Interviewer: The target is a polymerase beta nucleotidyltransferase domain-containing protein from Methanomicrobiales: MSELDKERMVKEISRCLSGVEDLLLGYLYGSFLVRNDFNDIDIGLLVAGERTPYELFKYAMRIASDLERCITPRCEVDLRVLNTAPVEFQYEVVKTGQVVFARDENVRVAFEADVLAKYLDLKYLYDRMNRALLAPVGQ

The starting design is a 74-residue minibinder: MNKFEMNAAKLTDEGLKGLIALFEAVLAKAEKHLSDDQASGDANQSSIAFLKDFVELVRDRVDAHKKVLAERAQ

Folding the sequences together gives this model.
């Protein structure tokens, strides 16, 4: 798949996501961004509102299906909801991803800063705890 | 244009300034942690390597957003 084909697919994804109810942010990540021989398209979503895990799963499956119909040529879409994902995963998406939808730029700015700050704090605390556990007793 | 600049281009001037301010606060915290660990005799190299990579990541993003903001002022 050429770079021009990928650029067109990004625009198709963005357009399709702009019509999605309760969507706050959409990211492309994974192999689509770095290779031309990718197997699927990885999408991360931040969504508004409260949903049960089952409702959230159904929401994600519907959007993935709609995106697969939206894009040309058809590719499998692997959609993951960021709201309940581990902060390490959120960090990887913020670190490596391309923004393809944002309903409100203030939400994007806050989300990305919050993810970076939380991941830094988690890693720094974890490293301090490991030093304390491994320190020789009585030295 | 790299992806950090592409992501930056999607923000208004106010969005860029807000993100720069918030990321600079995170960067300052990470730089302090790195400085503290480099001064310590007991810090492990994995922690220092992570902090160096994190600082570079955040700094590169801040610079990309500043570059986009500056180009709009011309």
């Amino acid at each position: 798949m050429s770079e021009l084909d990928k650029e067109r697919m990004v625009k198709e994804i963005s357009r399709c996501l702009s019509g999605v109810e309760d969507l706050l942010l959409g990211y492309l990540y994974g192999s689509f961004l770095v290779r031309n021989d990718f197997n699927d398209i990885d999408i991360g979503l931040l969504v508004a509102g409260e949903r049960t895990p089952y409702e959230l799963f159904k929401y994600a499956m519907r959007i993935a299906s709609d995106l697969e119909r939206c894009i040309t040529p058809r590719c499998e879409v692997d959609l993951r909801v960021l709201n309940t994902a581990p902060v390490e995963f959120q960090y990887e998406v913020v670190k490596t991803g391309q923004v393809v939808f944002a309903r409100d730029e203030n939400v994007r700015v806050a989300f990305e800063a919050d993810v970076l700050a939380k991941y830094l704090d988690l890693k720094y605390l974890y490293d301090r705890m490991n030093r304390a556990l491994l320190a020789p007793v009585g030295q | 244009m790299n992806k950090f600049e592409m992501n930056a281009a999607k923000l208004t001037d106010e969005g860029l300034k807000g993100l720069i301010a918030l990321f600079e606060a995170v960067l300052a915290k990470a730089e302090k942690h790195l400085s503290d660990d480099q001064a310590s005799g007991d810090a492990n190299q994995s922690s220092i390597a992570f902090l160096k990579d994190f600082v570079e990541l955040v700094r590169d993003r801040v610079d990309a957003h500043k570059k986009v903001l500056a180009e709009r002022a011309q």

Where do they meet?

Designer: Mainly along a target helix bearing Ala113, Leu116, Ala117 and Leu120, with charged residues farther along and a strand nearby. Residues numbered above 90 are always the target's, and mutations are always the binder's. Every structure and binding effect here is computed, not measured.

Interviewer: The first step is D37E+F54L. Binder Asp37 forms salt bridges with Arg128 and Arg131, while Phe54 rests against Tyr91, Leu116 and Leu120. Is this likely to harm binding?

Designer: Yes, the predicted harm is large. Glu37 keeps only Arg131, and Leu54 loses Tyr91. Either loss could matter.

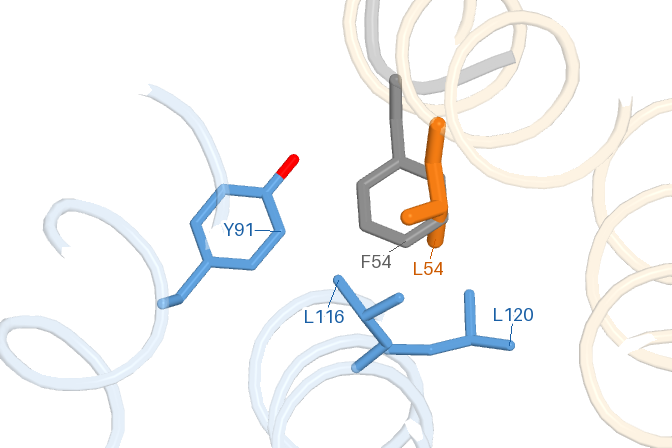
F54L beside target Tyr91, Leu116 and Leu120, with the old side chain gray, the new one orange and target residues blue. In every panel, a dashed line is a polar contact in that particular model; the text follows the consensus of the predictions, so the two can differ.

Interviewer: Binder Lys29 touches Leu120 and pairs with Asp121; His65 grazes Arg108. Is binding worse or better with K29W+H65E?

Designer: Far worse, as predicted. No reliable pose emerges, so contacts cannot explain it.

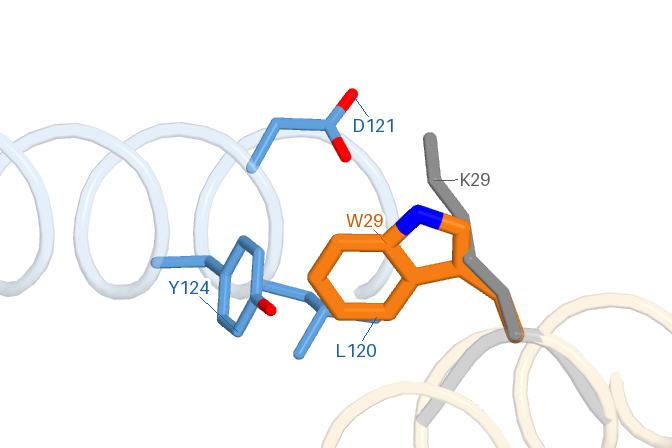
K29W laid onto the earlier pose, near target Leu120, Asp121 and Tyr124.

Interviewer: On the binder's second helix, Ala30 meets Leu120, and His33 meets Leu120 and Tyr124. How would you characterise A30Y+H33I?

Designer: Greatly impaired binding is expected, and the pose is uncertain. Tyrosine may not fit where alanine sits, though the two effects are not separated.

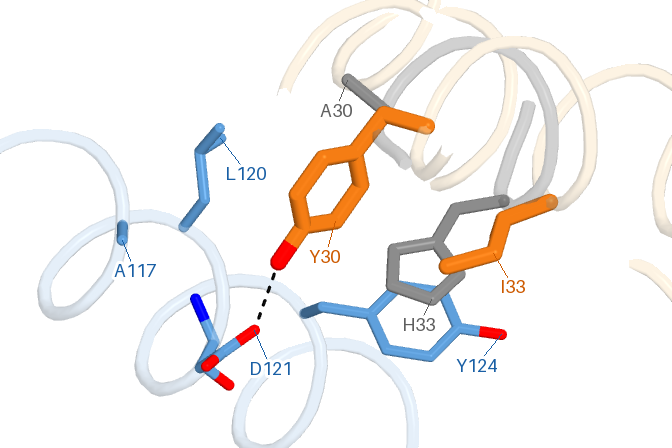
A30Y+H33I with target Ala117, Leu120, Asp121 and Tyr124.

Interviewer: Binder Asn7 hydrogen-bonds to Arg108 and the backbone of Gly97 and Val99; Leu51 skims Leu120 and Tyr124. True or false: N7H+L51T changes binding very little.

Designer: True, in the prediction, so neither is kept. His7 lies against Val99 and Arg108, and Thr51 has no lasting contact. A new salt bridge from binder Lys10 to Glu105 may offset the lost hydrogen bonds.

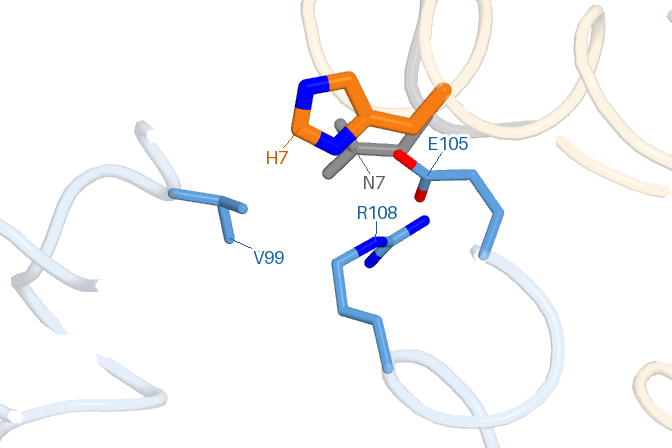
N7H near target Val99, Glu105 and Arg108, with the old binder laid onto the new pose.

Interviewer: A30L+D42P changes the alanine against Leu120 and a loop aspartate that brushes Arg131. Is harm likely?

Designer: Yes, severe harm is predicted, with no dependable pose. Leucine could crowd the interface, or proline could distort the loop.

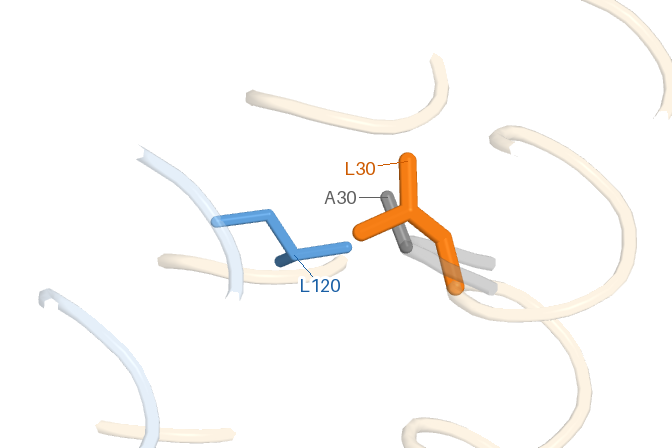
A30L beside target Leu120.

Interviewer: Binder Leu22 sits against Ala113, and Asp42 just reaches Arg131. Worse or better with L22I+D42N?

Designer: Predicted binding is worse. Both new residues keep the same partners, so the contacts offer no explanation.

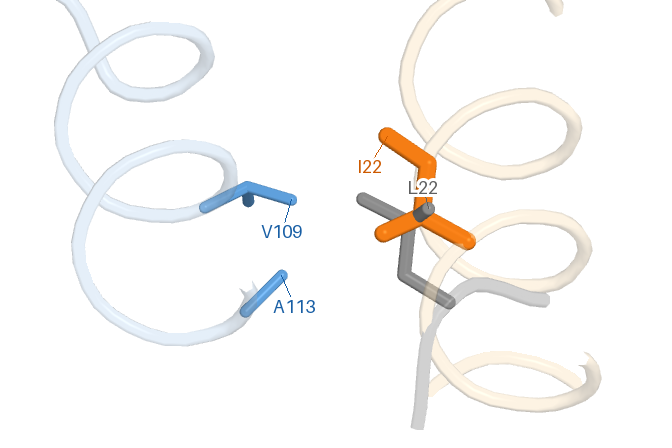
L22I with target Val109 and Ala113.

Interviewer: Binder Val26 touches Leu116 and Ala117, while His33 lies against Leu120 and Tyr124. Characterise V26I+H33E.

Designer: Greatly improved binding is predicted, making this the best design so far, and both mutations carry forward. Ile26 adds Ala113 to its contacts. Glu33 keeps Tyr124 but approaches the like-charged Asp121. Isoleucine's extra carbon plausibly fills the hydrophobic patch better, though neither mutation is isolated.

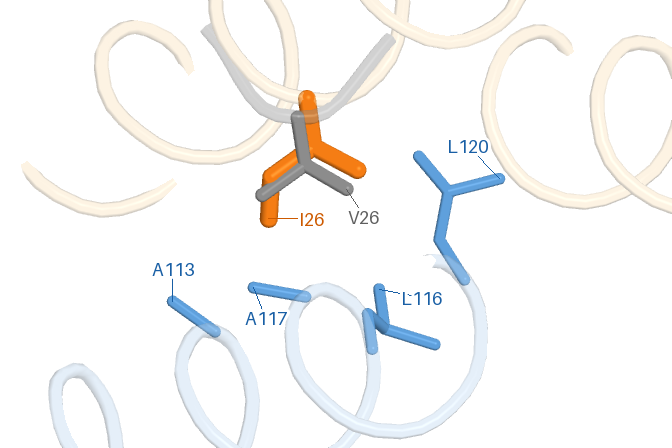
V26I among target Ala113, Leu116, Ala117 and Leu120.

Interviewer: Binder Lys3 now hydrogen-bonds to Thr96's backbone and touches Gly97 and Gln98; Phe54 meets Tyr91, Leu116, Tyr119 and Leu120. True or false: K3L+F54M makes little difference.

Designer: True of the computed binding, so neither stays. The pose shifts, putting Leu3 against Val99, Val100 and Phe101. Met54 retains Tyr91, Leu116 and Leu120, suggesting that a long hydrophobic chain can stand in for the ring.

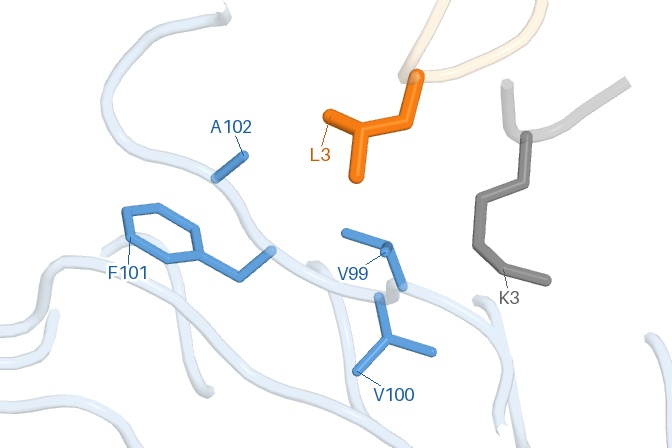
K3L near target Val99, Val100, Phe101 and Ala102, with the old binder laid onto the new pose.

Interviewer: K3H+A30M replaces that lysine by Thr96 and the alanine facing Leu120. Is it likely to hurt?

Designer: Yes, predicted binding falls sharply, and the pose is unresolved. Another enlargement of Ala30 suggests crowding, although His3 may contribute.

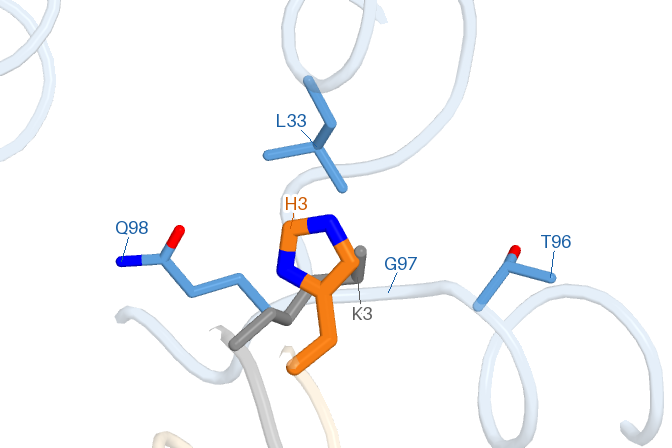
K3H with target Leu33, Thr96, Gly97 and Gln98.

Interviewer: Binder Asn7 bonds to the backbone of Gly97 and Val99, while Ser47 now only grazes Asp127. Is N7Y+S47K worse or better?

Designer: Much worse, by prediction. Tyr7 keeps the Val99 bond, and Lys47 gains a salt bridge to Asp127. Binder Lys3 loses Thr96, but these mixed changes do not clearly explain the drop.

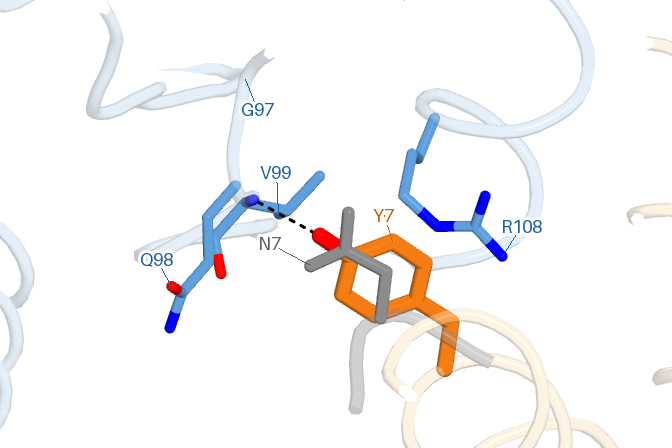
N7Y beside target Gly97, Gln98, Val99 and Arg108.

Interviewer: With binder Ala30 against Leu120 and Asp42 at the edge of Arg131, what is the outcome of A30Y+D42H?

Designer: Modelled binding is badly impaired, with no trustworthy pose. Bulk at position 30 fares poorly whatever accompanies it, which suggests that the helices approach too closely there for a large side chain.

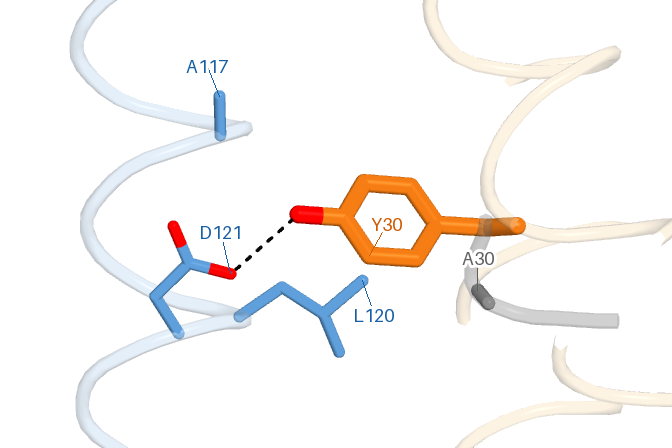
A30Y with target Ala117, Leu120 and Asp121.

Interviewer: D42N+F54L alters the aspartate near Arg131 and the ring against Tyr91, Leu116, Tyr119 and Leu120. True or false: binding hardly changes.

Designer: False; it is expected to deteriorate greatly, and no pose is reliable. Both variants with Leu54 fare very poorly, perhaps because leucine lacks the reach of phenylalanine or methionine. Still, both with Asn42 also lose ground.

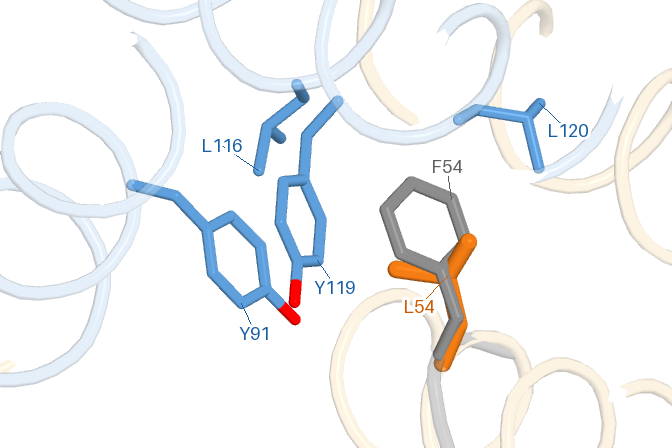
F54L laid onto the earlier pose, near target Tyr91, Leu116, Tyr119 and Leu120.

Interviewer: On the binder's third helix, Ser47 brushes Asp127, and Arg61 hydrogen-bonds to Lys95's backbone. Is S47Y+R61I likely to be harmful?

Designer: No, it is predicted to help, and both mutations join the best design so far. Tyr47 spreads across Lys123, Tyr124 and Asp127, while Ile61 makes no persistent contact. Binder Glu33 and Asp37 gain salt bridges to Arg128 and Arg131, respectively. The ring's broad surface and these charge pairs may outweigh the lost bond.

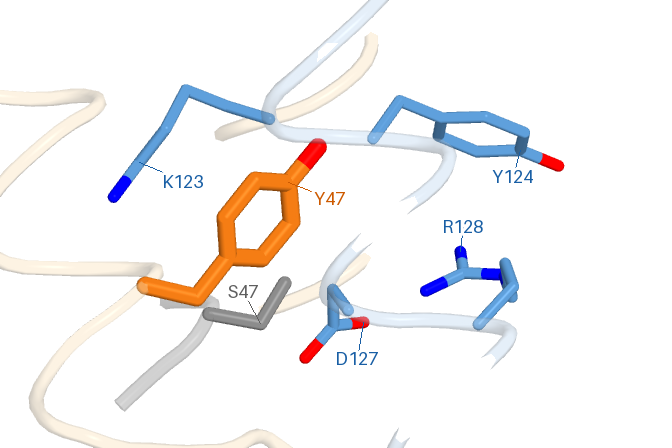
S47Y with target Lys123, Tyr124, Asp127 and Arg128.

Interviewer: Binder Lys10 skims Glu105, and Phe50 leans on Tyr119 and Lys123. Worse or better with K10M+F50D?

Designer: Neither; predicted binding is about level, so the pair is dropped. Met10 meets Val99, while Asp50 scarcely reaches Lys123. Binder Phe54 picks up Tyr119, perhaps compensating for the missing ring.

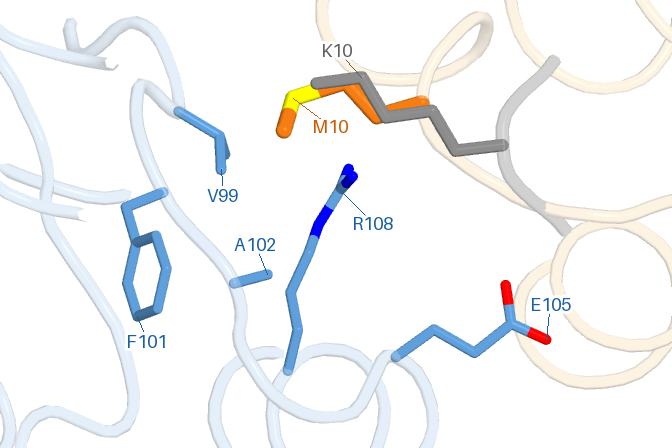
K10M near target Val99, Phe101, Ala102, Glu105 and Arg108.

Interviewer: Binder Leu19 contacts Val109, and Leu51 grazes Leu120. Characterise L19A+L51F.

Designer: Essentially unchanged in the prediction, and not carried forward. Ala19 still meets Val109, while Phe51 reaches Leu120, Lys123, Tyr124 and Asp127. Binder Tyr47 loses Tyr124, so the two rings may compete for one surface.

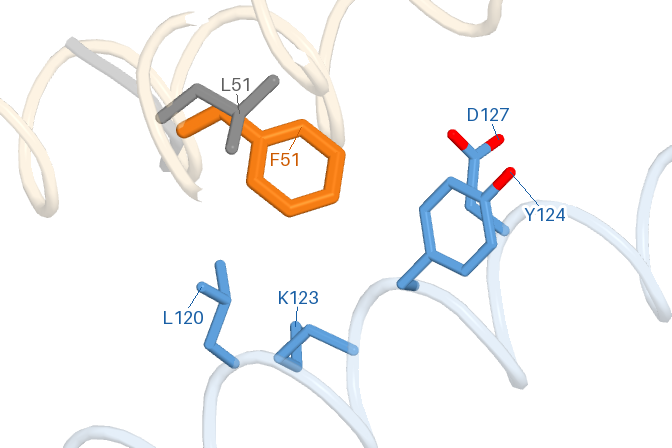
L51F beside target Leu120, Lys123, Tyr124 and Asp127.

Interviewer: Binder Ala8 lightly touches Arg108, and Phe50 rests on Tyr119 and Lys123. True or false: A8D+F50Q has little effect.

Designer: False; computed binding deteriorates steeply. Asp8 pairs with Arg108, but Gln50 only skims the ring's former partners, and binder Ile26 loses Leu116. Since the Asp50 variant holds level, ring loss alone is a poor explanation; disturbed central packing may contribute.

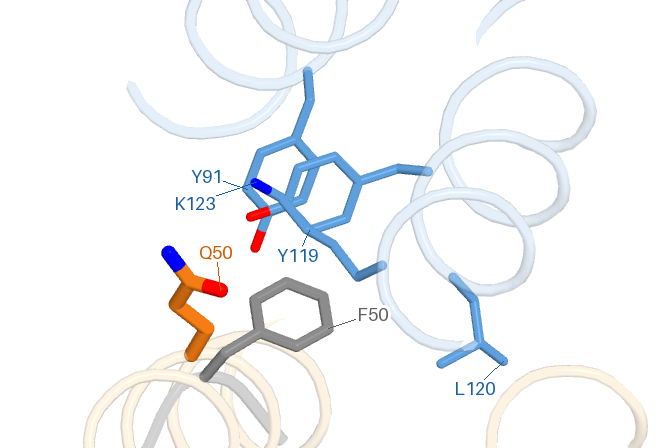
F50Q with target Tyr91, Tyr119, Leu120 and Lys123.

Interviewer: Binder Asn7 now rests on Val99, while Lys29 meets Leu120 and pairs with Asp121. Is N7S+K29W likely to do harm?

Designer: No, it is predicted to be neutral, and neither is adopted. Ser7 touches Arg108, and Trp29 lies against Leu120 and Asp121. The salt bridge seems dispensable here, so the earlier K29W result may reflect H65E or the different background.

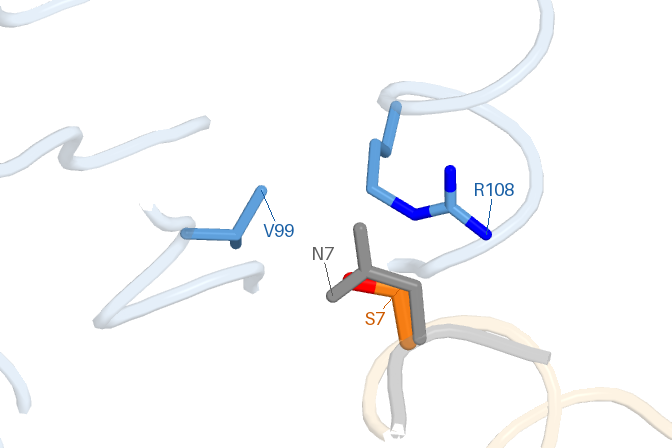
N7S near target Val99 and Arg108.

Interviewer: Binder Leu22 touches Ala113; Glu33 meets Tyr124 and pairs with Arg128. Is binding worse or better with L22A+E33S?

Designer: Neither, as modelled, so the best design so far stands. Both smaller residues lose steady contact with the target, suggesting that those interactions contribute little.

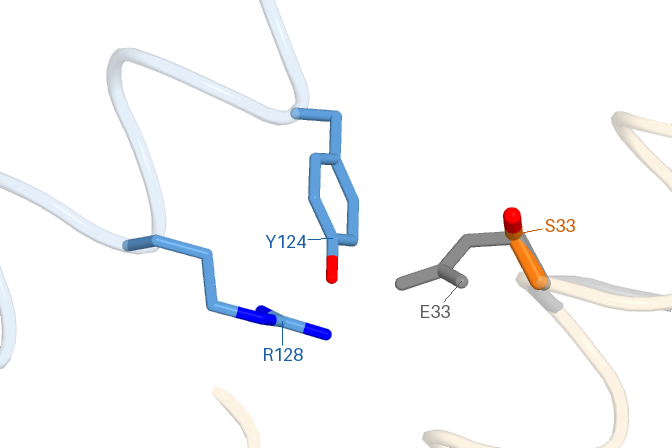
E33S beside target Tyr124 and Arg128.

Interviewer: Which design ranks best overall?

Designer: The one carrying V26I+H33E+S47Y+R61I, with a confidently modelled interface and predicted binding far better than the start: MNKFEMNAAKLTDEGLKGLIALFEAILAKAEKELSDDQASGDANQSYIAFLKDFVELVRDIVDAHKKVLAERAQ

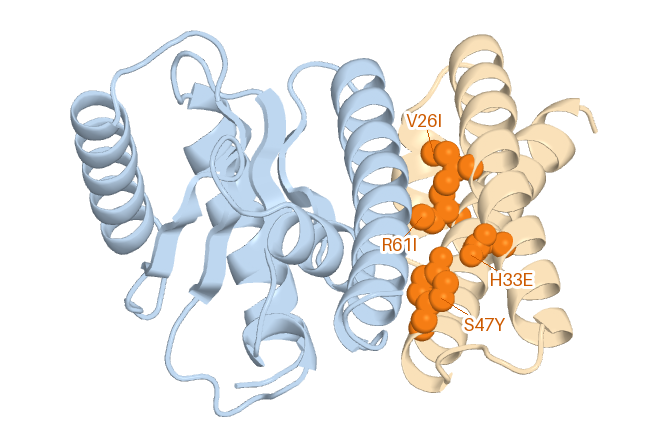
The final complex, with the target pale blue, the binder pale orange and side chains that differ from the start as orange spheres.

Interviewer: What does this target want from a binder?

Designer: The predictions favor close hydrophobic packing along target Ala113, Leu116, Ala117 and Leu120. On the binder, that means isoleucine at 26, a small alanine at 30, and phenylalanine or methionine at 54, reaching Tyr91. Phe23 also lies in this patch but is never varied. Toward the charged end, the favored design lays Tyr47 across Lys123, Tyr124 and Asp127, and sets Asp37 against Arg128 and Arg131.

Binder positions 19, 22 and 33 appear to tolerate smaller residues. The predictions argue against bulk at 30, leucine at 54, and assuming that an added salt bridge means a better design. Because the mutations come in pairs, each of these single-position preferences remains an inference.